Interviewer: The target is a FecR protein domain-containing protein from Pseudomonadota: MSSVAMVVAVLACAASGAQAQENRFAGIMKVVRGDVQVQRQEQKLPAQVGDKLYSGDRIVTAADAAAGITLRDDTLMSLGPKTSFVLEDFKFNESSGDGNIAVRVAKGTLRYVSGLIGKHAPERQQVATPTATIGIRGTDFIVEVGDE

The starting design is an 87-residue minibinder: DKKFYGEEELKEAIKNLKDGDDVSVEMSDDDGNIVEVELKKENGKVVPFIYQESPNSDEAIHHARKLLKKYLGKDVVIAIFFKNPFQ

The predicted pose of the binder on its target:
Amino acid sequence: MSSVAMVVAVLACAASGAQAQENRFAGIMKVVRGDVQVQRQEQKLPAQVGDKLYSGDRIVTAADAAAGITLRDDTLMSLGPKTSFVLEDFKFNESSGDGNIAVRVAKGTLRYVSGLIGKHAPERQQVATPTATIGIRGTDFIVEVGDE
Amino acid sequence: DKKFYGEEELKEAIKNLKDGDDVSVEMSDDDGNIVEVELKKENGKVVPFIYQESPNSDEAIHHARKLLKKYLGKDVVIAIFFKNPFQ
Repeated sequence: MSSVAMVVAVLACAASGAQAQENRFAGIMKVVRGDVQVQRQEQKLPAQVGDKLYSGDRIVTAADAAAGITLRDDTLMSLGPKTSFVLEDFKFNESSGDGNIAVRVAKGTLRYVSGLIGKHAPERQQVATPTATIGIRGTDFIVEVGDE
Repeated sequence: DKKFYGEEELKEAIKNLKDGDDVSVEMSDDDGNIVEVELKKENGKVVPFIYQESPNSDEAIHHARKLLKKYLGKDVVIAIFFKNPFQ
């Protein structure tokens, strides 16, 4: 009798736990030099090598700082000094190679080397700047926004 | 001292650039390294594109970047595309 009430609470937790495993990270911070900050949901967190990155994260590098990021599709991104960068959207299906990458550079420097998404379908990548959205024509490029 | 070519052509192209224009200028150095600078103006805004045309053109790319900042302002947004090695 008393175990029935306990079982109901446990079953609800177990079902919720199974759903939580689908919140996939987009990429991993591979390089941190100097002061690098991840801004997530109004929180400002110091970046560390190995940190998981998610859609919606903003990454900010200080004047003598740099960051290196690898996305789950093997896209490589390097952020130079004085950079403000937002990973707006990342979707990737490992089985099909399909996906979408949208990023924004508000200032600073981004080096971008396409991974599986971009090599398969270059049009599924978008790099936005204050001036324009950059038309992607290759797999290895730099976008500079403002003064270096 | 490496010499670079194409500055006057770039300067003239920028001077004459009108909204809706899409023009390209070839720039090069003494070693035969070549970059293409594409100037695209839309809605009063210019985003210059530098395309690497030879694999050893880092100095030519850097020179083109400096000239773009000189003639378009140091806040210009520049996109630099490297030659695709998987051709």

Where do they meet?

Designer: The binder's fourth strand pairs with the target's, with I78, I80 and F82 making backbone hydrogen bonds to target E144, I142 and D140. Binder F81 lies against target I136, R137 and F141, and binder R65 and K69 form salt bridges with target E144 and E148. All structures and effects on binding here are computed, and none has been tested experimentally.

Interviewer: Take D75H+F82Y. Binder D75 grazes target G146 and D147, while F82 rests on R111, D140, F141 and I142.

Designer: The variant scores below the starting design and has no reliable binding pose. Tyrosine's added hydroxyl may suit that site poorly, but the histidine could also be responsible.

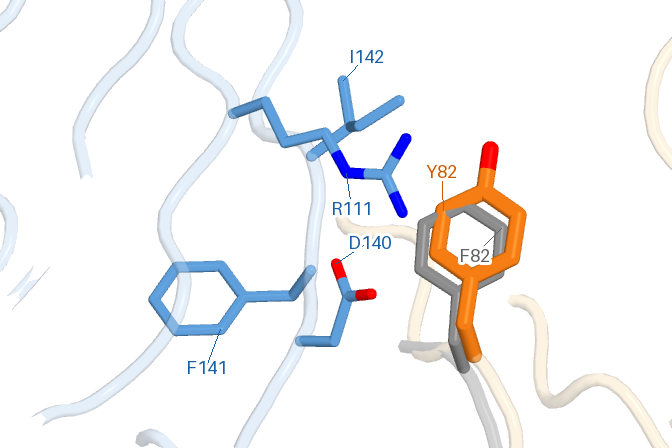
F82Y beside target R111, D140, F141 and I142, with the old side chain gray, the new one orange and the target blue. Dashes in these pictures mark polar contacts in a single prediction; the text counts only contacts that most of the models share.

Interviewer: What about K74S+V77D? Binder K74 touches target D147 and bonds to its backbone, and V77 sits against T129, T131 and V145.

Designer: This pair is predicted to stabilize the complex and becomes the working design. S74 keeps the backbone bond. D77 hydrogen-bonds to both threonines and the G146 backbone while still touching V145. A short carboxylate probably satisfies polar groups that valine can only cover, though the serine may contribute too.

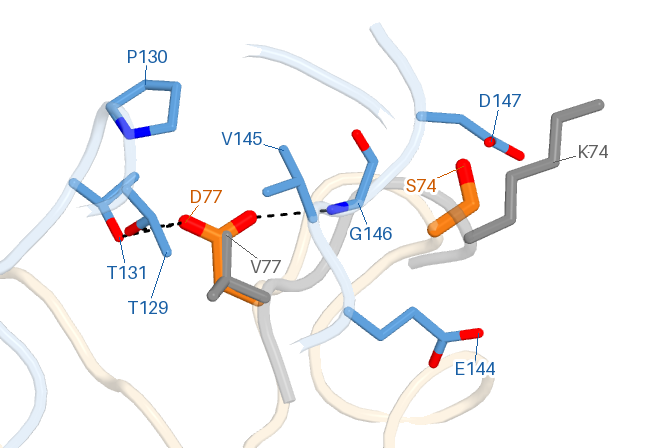
V77D and K74S near target T129, T131, V145, G146 and D147.

Interviewer: And Y51F+F82Y? Binder Y51 leans on target R137 and hydrogen-bonds to it, and F82 lies between R111 and I142.

Designer: It scores below the working design. F51 has no lasting target contact, and Y82 keeps its backbone bond but loses F141. Removing one hydroxyl and adding another each seems to cost a contact.

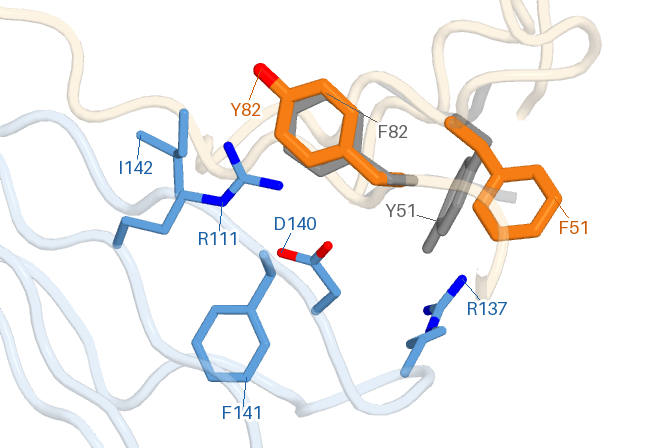
F82Y and Y51F with target R111, R137, D140, F141 and I142.

Interviewer: D77N+F81Y changes the binder aspartate bonded to the target threonines and the ring against I136, R137 and F141.

Designer: The predicted destabilization is large, and no dependable pose emerges. Asparagine removes the charge and swaps an acceptor oxygen for a donor group, while tyrosine brings a hydroxyl to a largely nonpolar patch. Either could matter.

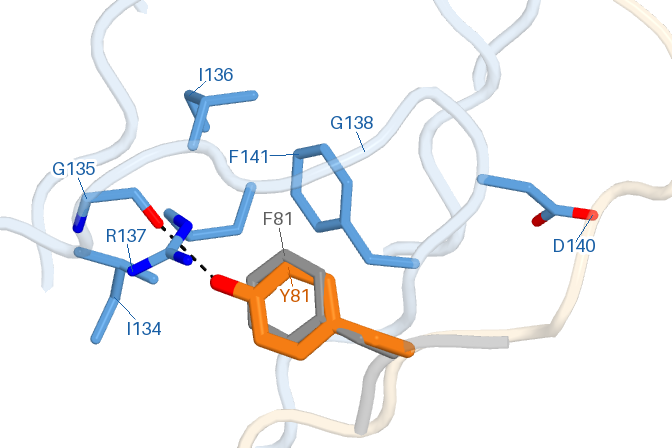
F81Y among target I136, R137, G138 and F141.

Interviewer: How does A79R+F81L fare? Binder A79 brushes target I134 and I142, and F81 covers I136, R137 and F141.

Designer: It scores far below the working design, with its placement uncertain. Arginine may be too long and charged for a spot near isoleucines, and leucine lacks phenylalanine's broad, flat face.

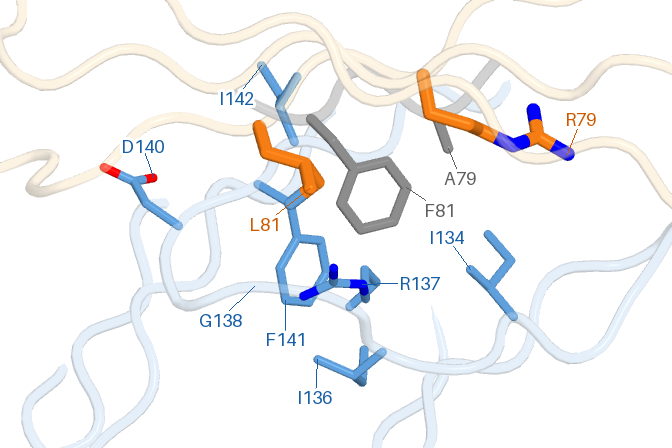
F81L and A79R near target I134, I136, R137, F141 and I142.

Interviewer: Consider Y51P+D77Y, replacing the binder's tyrosine on target R137 and its aspartate at T129 and T131.

Designer: That is predicted to destabilize the complex severely, leaving no trustworthy pose. Proline lacks the backbone NH that strand pairing uses, and a bulky ring is unlikely to reproduce aspartate's short-range bonds.

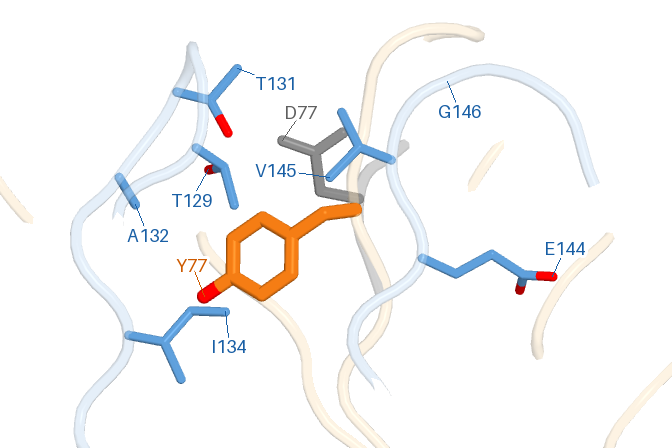
D77Y beside target T129, T131, V145 and G146.

Interviewer: What happens with Y51F+A79G+I80H+F82V? Binder Y51 bonds to target R137, A79 skims I134 and I142, I80 pairs with I142, and F82 with D140.

Designer: The variant scores well below the working design and has no clear docking position. Glycine could loosen the pairing strand and valine offers less surface than phenylalanine, but the substitutions can't be judged separately.

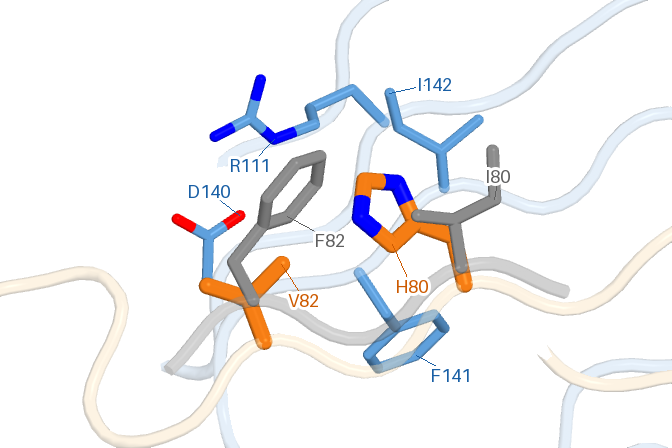
F82V and I80H overlaid on the working design's pose, near target R111, D140, F141 and I142.

Interviewer: In F49L+F81R, binder F49 only just reaches target G135, whereas F81 presses on I136, R137 and F141.

Designer: A large destabilization is predicted. R81 touches R137 and G138 but gives up I136 and F141. L49 has no persistent contact, and binder Y51 no longer rests on R137. The likely costs are lost hydrophobic packing and a positive charge beside the target's arginine.

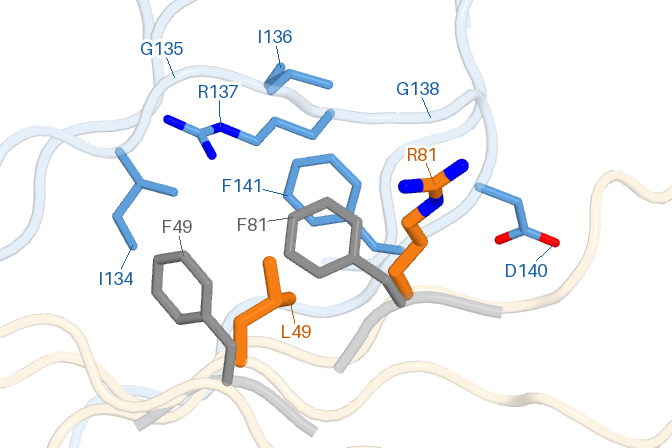
F81R and F49L with target G135, I136, R137, G138 and F141.

Interviewer: And Y51F+S74P+V76T+F82Y? Besides the binder rings at target R137 and F141, it changes S74 and V76, which bond to the D147 and G146 backbone.

Designer: It scores far below the working design, without a credible pose. It includes the Y51F+F82Y pair that already fared poorly, and proline may add to that by constraining the loop beside D147.

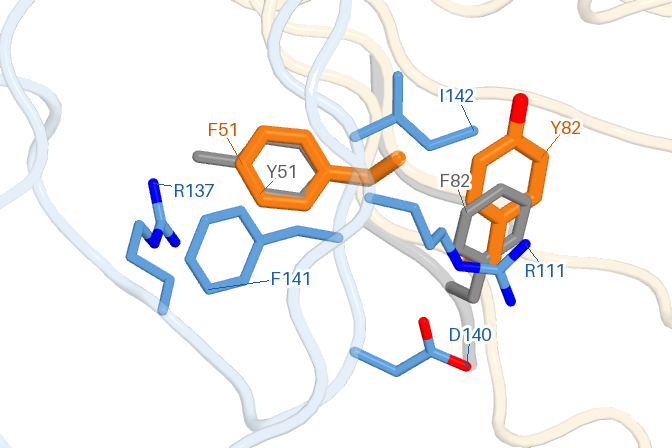
F82Y and Y51F superimposed on the working design's pose, with target R111, R137, D140 and F141.

Interviewer: What of V76K+N84F? Binder V76 has that backbone bond to target G146, and N84 has no regular contact.

Designer: The variant scores above the working design and takes its place. Yet K76 loses the bond and merely grazes E144 and G146, while F84 makes no lasting contact. Lysine may complement this acidic stretch of the target, but the contacts don't explain the gain.

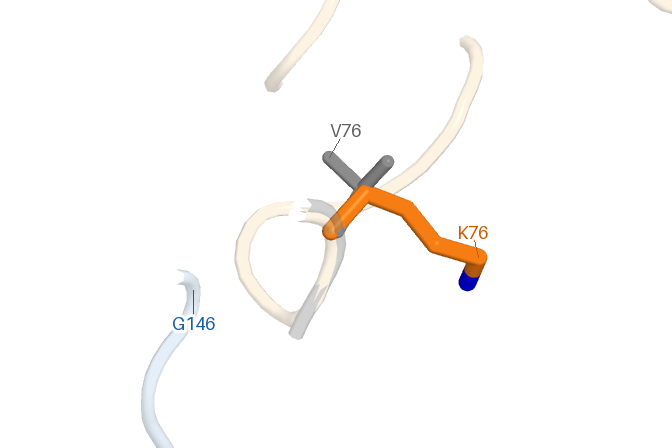
V76K next to target G146.

Interviewer: Then S54D+K76I. Binder S54 has no consistent target contact, and K76 lightly touches E144 and G146.

Designer: These are predicted to destabilize the complex. I76 restores the G146 backbone bond, and D54 stays out of contact. Shifting toward negative charge may hurt, and regaining that bond is evidently not enough.

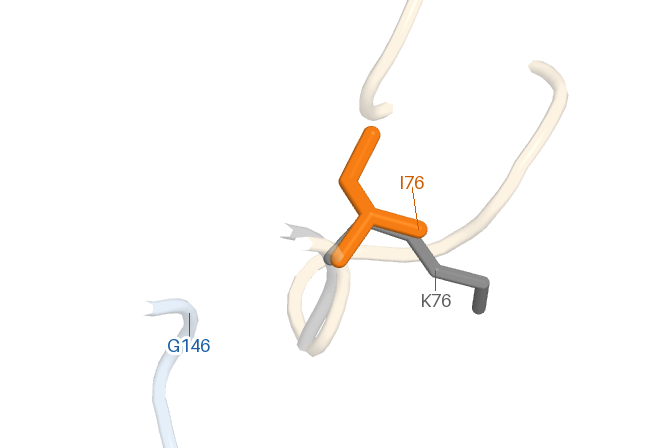
K76I alongside target G146.

Interviewer: How about R65N+K69R+D77P+Q87I? Binder R65 and K69 form salt bridges with target E144, D77 bonds to T129, T131 and G146, and Q87 has no stable contact.

Designer: It scores much lower than the working design, and its pose is unresolved. Arginine keeps the charge at 69, but asparagine cannot form a salt bridge and proline cannot make aspartate's side-chain bonds, so both are plausible causes.

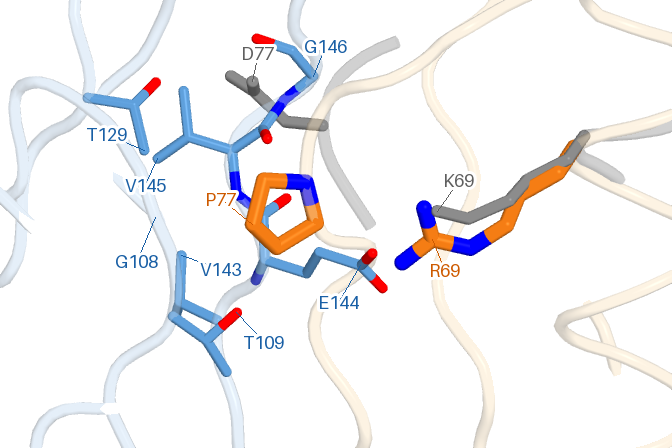
D77P and K69R placed on the working design's pose, near target T129, E144, V145 and G146.

Interviewer: In K45H+D75W, both old binder residues make glancing contacts, K45 with target T131 and D75 with G146 and D147.

Designer: The prediction is a less stable complex. H45 and K76 settle against T131, W75 brushes E148, and binder E36 and E53 gain salt bridges to R137. However, the K69–E144 salt bridge and the S74–D147 and D77–G146 bonds disappear. The interface seems to shift, giving up more than it gains.

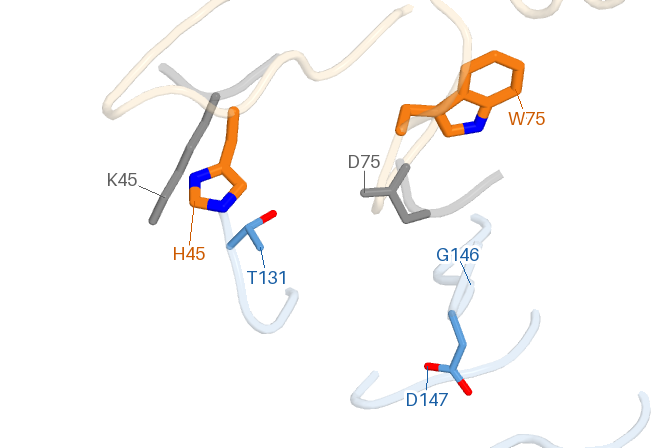
K45H and D75W with target T131, G146 and D147.

Interviewer: Neither binder residue replaced in S24E+D30E touches the target consistently. What is the result?

Designer: It scores far below the working design. E24 just reaches target R137 and E30 makes no regular contact, so the interface offers no clear explanation.

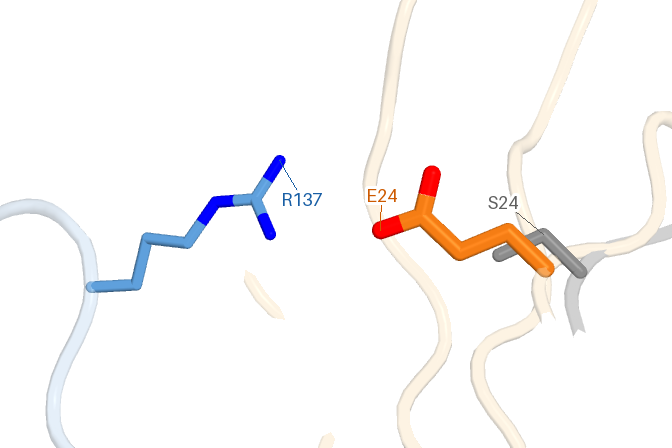
S24E near target R137.

Interviewer: And Y51E+I80L? Binder Y51 now simply rests on target R137, while I80 touches I142 and pairs with its backbone.

Designer: The pair is predicted to destabilize the complex. L80 keeps both interactions, but E51 hardly reaches R137 and forms no salt bridge. An opposite charge seems a poor replacement for the ring, although leucine's weaker preference for strands could also count.

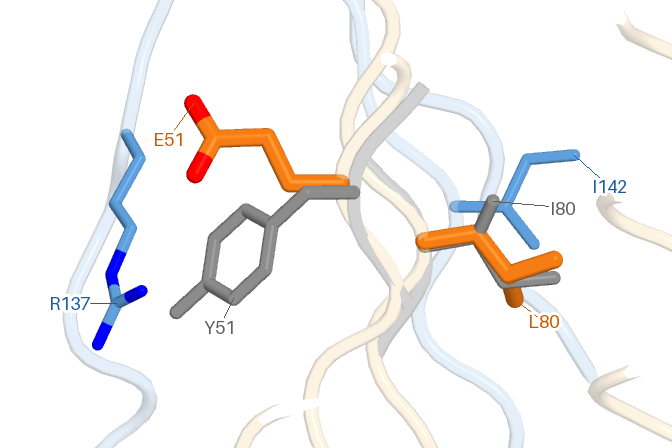
I80L and Y51E beside target I142 and R137.

Interviewer: Take R65G+S74E+D77L+A79S. Binder R65 pairs with target E144, S74 bonds to D147, D77 to the threonines and G146, and A79 lies near I134 and I142.

Designer: This scores far below the working design, with no convincing pose. Glycine removes a salt bridge and may weaken the helix, leucine has no side-chain hydrogen bonding, and glutamate puts an acid near D147. Any of these might contribute.

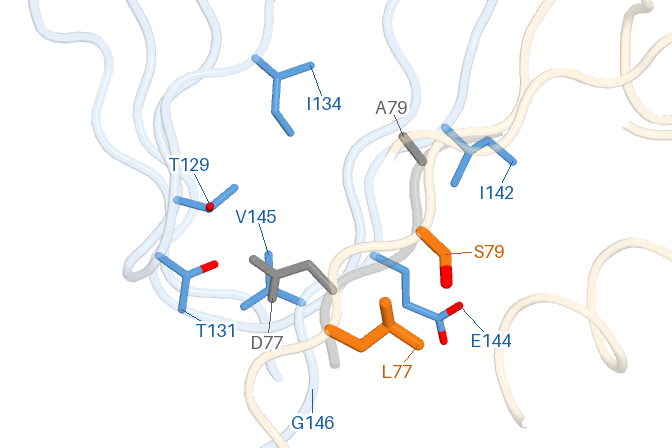
D77L and A79S with target T129, T131, I134, I142 and G146.

Interviewer: What about S24E+I34K+P48A+P55E? None of those binder residues has a sustained target contact.

Designer: The set is predicted to stabilize the complex and becomes the working design. The new residues also stay off the target, so any benefit is presumably indirect. Alanine may regularize the strand at 48, and the charges may suit the binder's surface. S24E also appeared in a much poorer variant, so its effect can't be read alone.

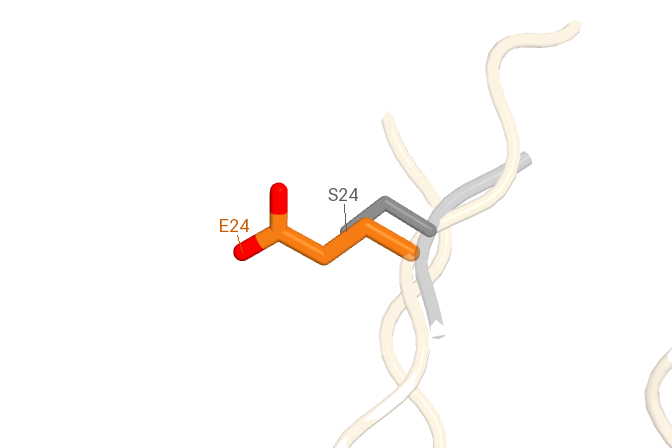
S24E on the binder, with no target residue close enough to draw.

Interviewer: Consider F49K+E53F+R65F+K76I. Binder F49 skims target I134 and G135, E53 skims R137, R65 forms a salt bridge with E144, and K76 grazes E144 and G146.

Designer: It is predicted to destabilize the complex strongly. K49 and I76 gain hydrogen bonds to the G135 and G146 backbone, and F53 stays marginal. F65 touches E144 but cannot pair with its charge. Losing positive charge near that acid may outweigh the new bonds.

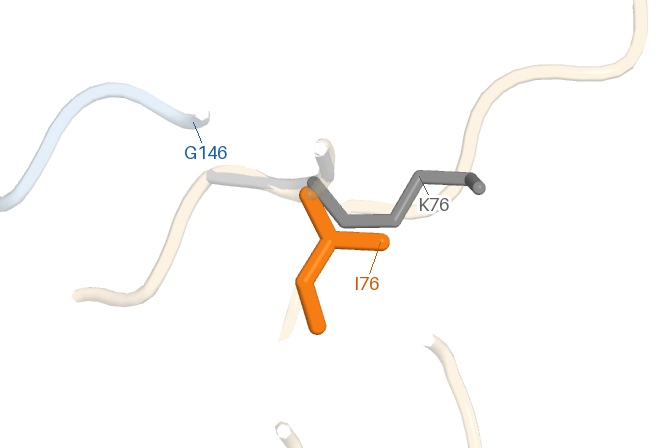
K76I close to target G146.

Interviewer: And E36N+D77E+F81M+F82Y? Binder E36 brushes target R137, D77 bonds to T129, T131 and G146, and F81 and F82 both touch F141.

Designer: The variant scores far below the working design and finds no reliable pose. Glutamate keeps the charge but may overreach the threonines, and methionine trades a rigid ring for a flexible chain. Their shares, and those of the other substitutions, are unknown.

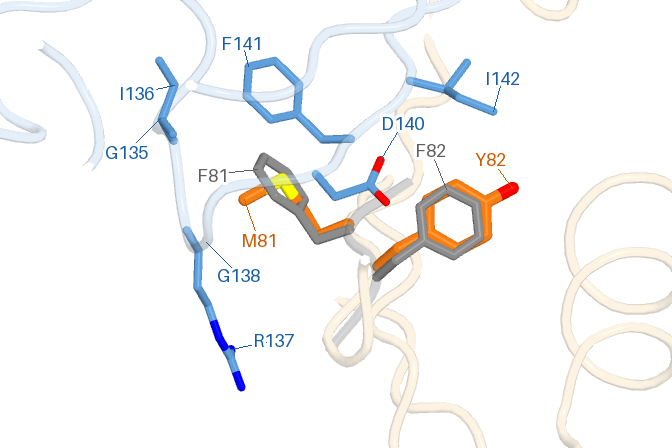
F81M and F82Y laid over the working design's pose, with target I136, R137, D140, F141 and I142.

Interviewer: Which design comes out best overall?

Designer: The one carrying S24E+I34K+P48A+P55E+K74S+V76K+V77D+N84F. It scores far above the start, and its interface is predicted with confidence: DKKFYGEEELKEAIKNLKDGDDVEVEMSDDDGNKVEVELKKENGKVVAFIYQESENSDEAIHHARKLLKKYLGSDKDIAIFFKFPFQ

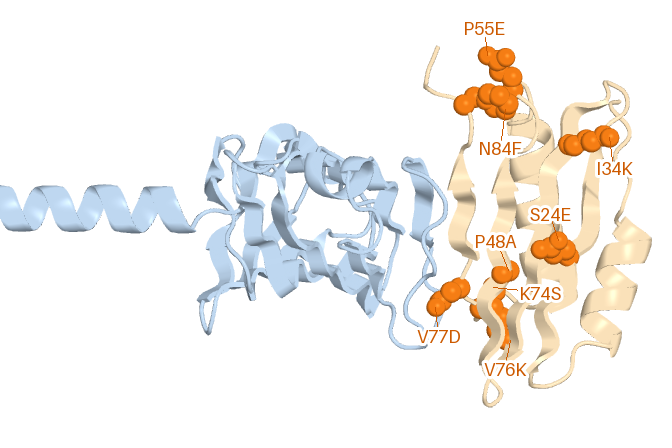
The final complex, with the target pale blue, the binder pale orange and side chains that differ from the start as orange spheres.

Interviewer: So what does this target want from a binder?

Designer: The predictions favor a strand paired with target D140, I142 and E144 through binder F82, I80 and I78, plus a backbone bond from S74 to D147. They favor phenylalanine at 81, against I136, R137 and F141, and at 82, against R111, F141 and I142. Position 77 appears to suit aspartate, bonding to T129, T131 and G146. Tyrosine at 51 covers R137, lysine at 45 rests on T131, and positive side chains at 65 and 69 meet E144, with lysine at 76 nearby.

They disfavor variants that replace either phenylalanine, even with tyrosine, or that alter Y51 or D77, remove the charge at 65, or put proline or glycine in the contacting strands and loop. Since every substitution comes with others, these preferences are inferences. Extra contacts alone don't ensure better predicted binding, and changes away from the interface can move it either way.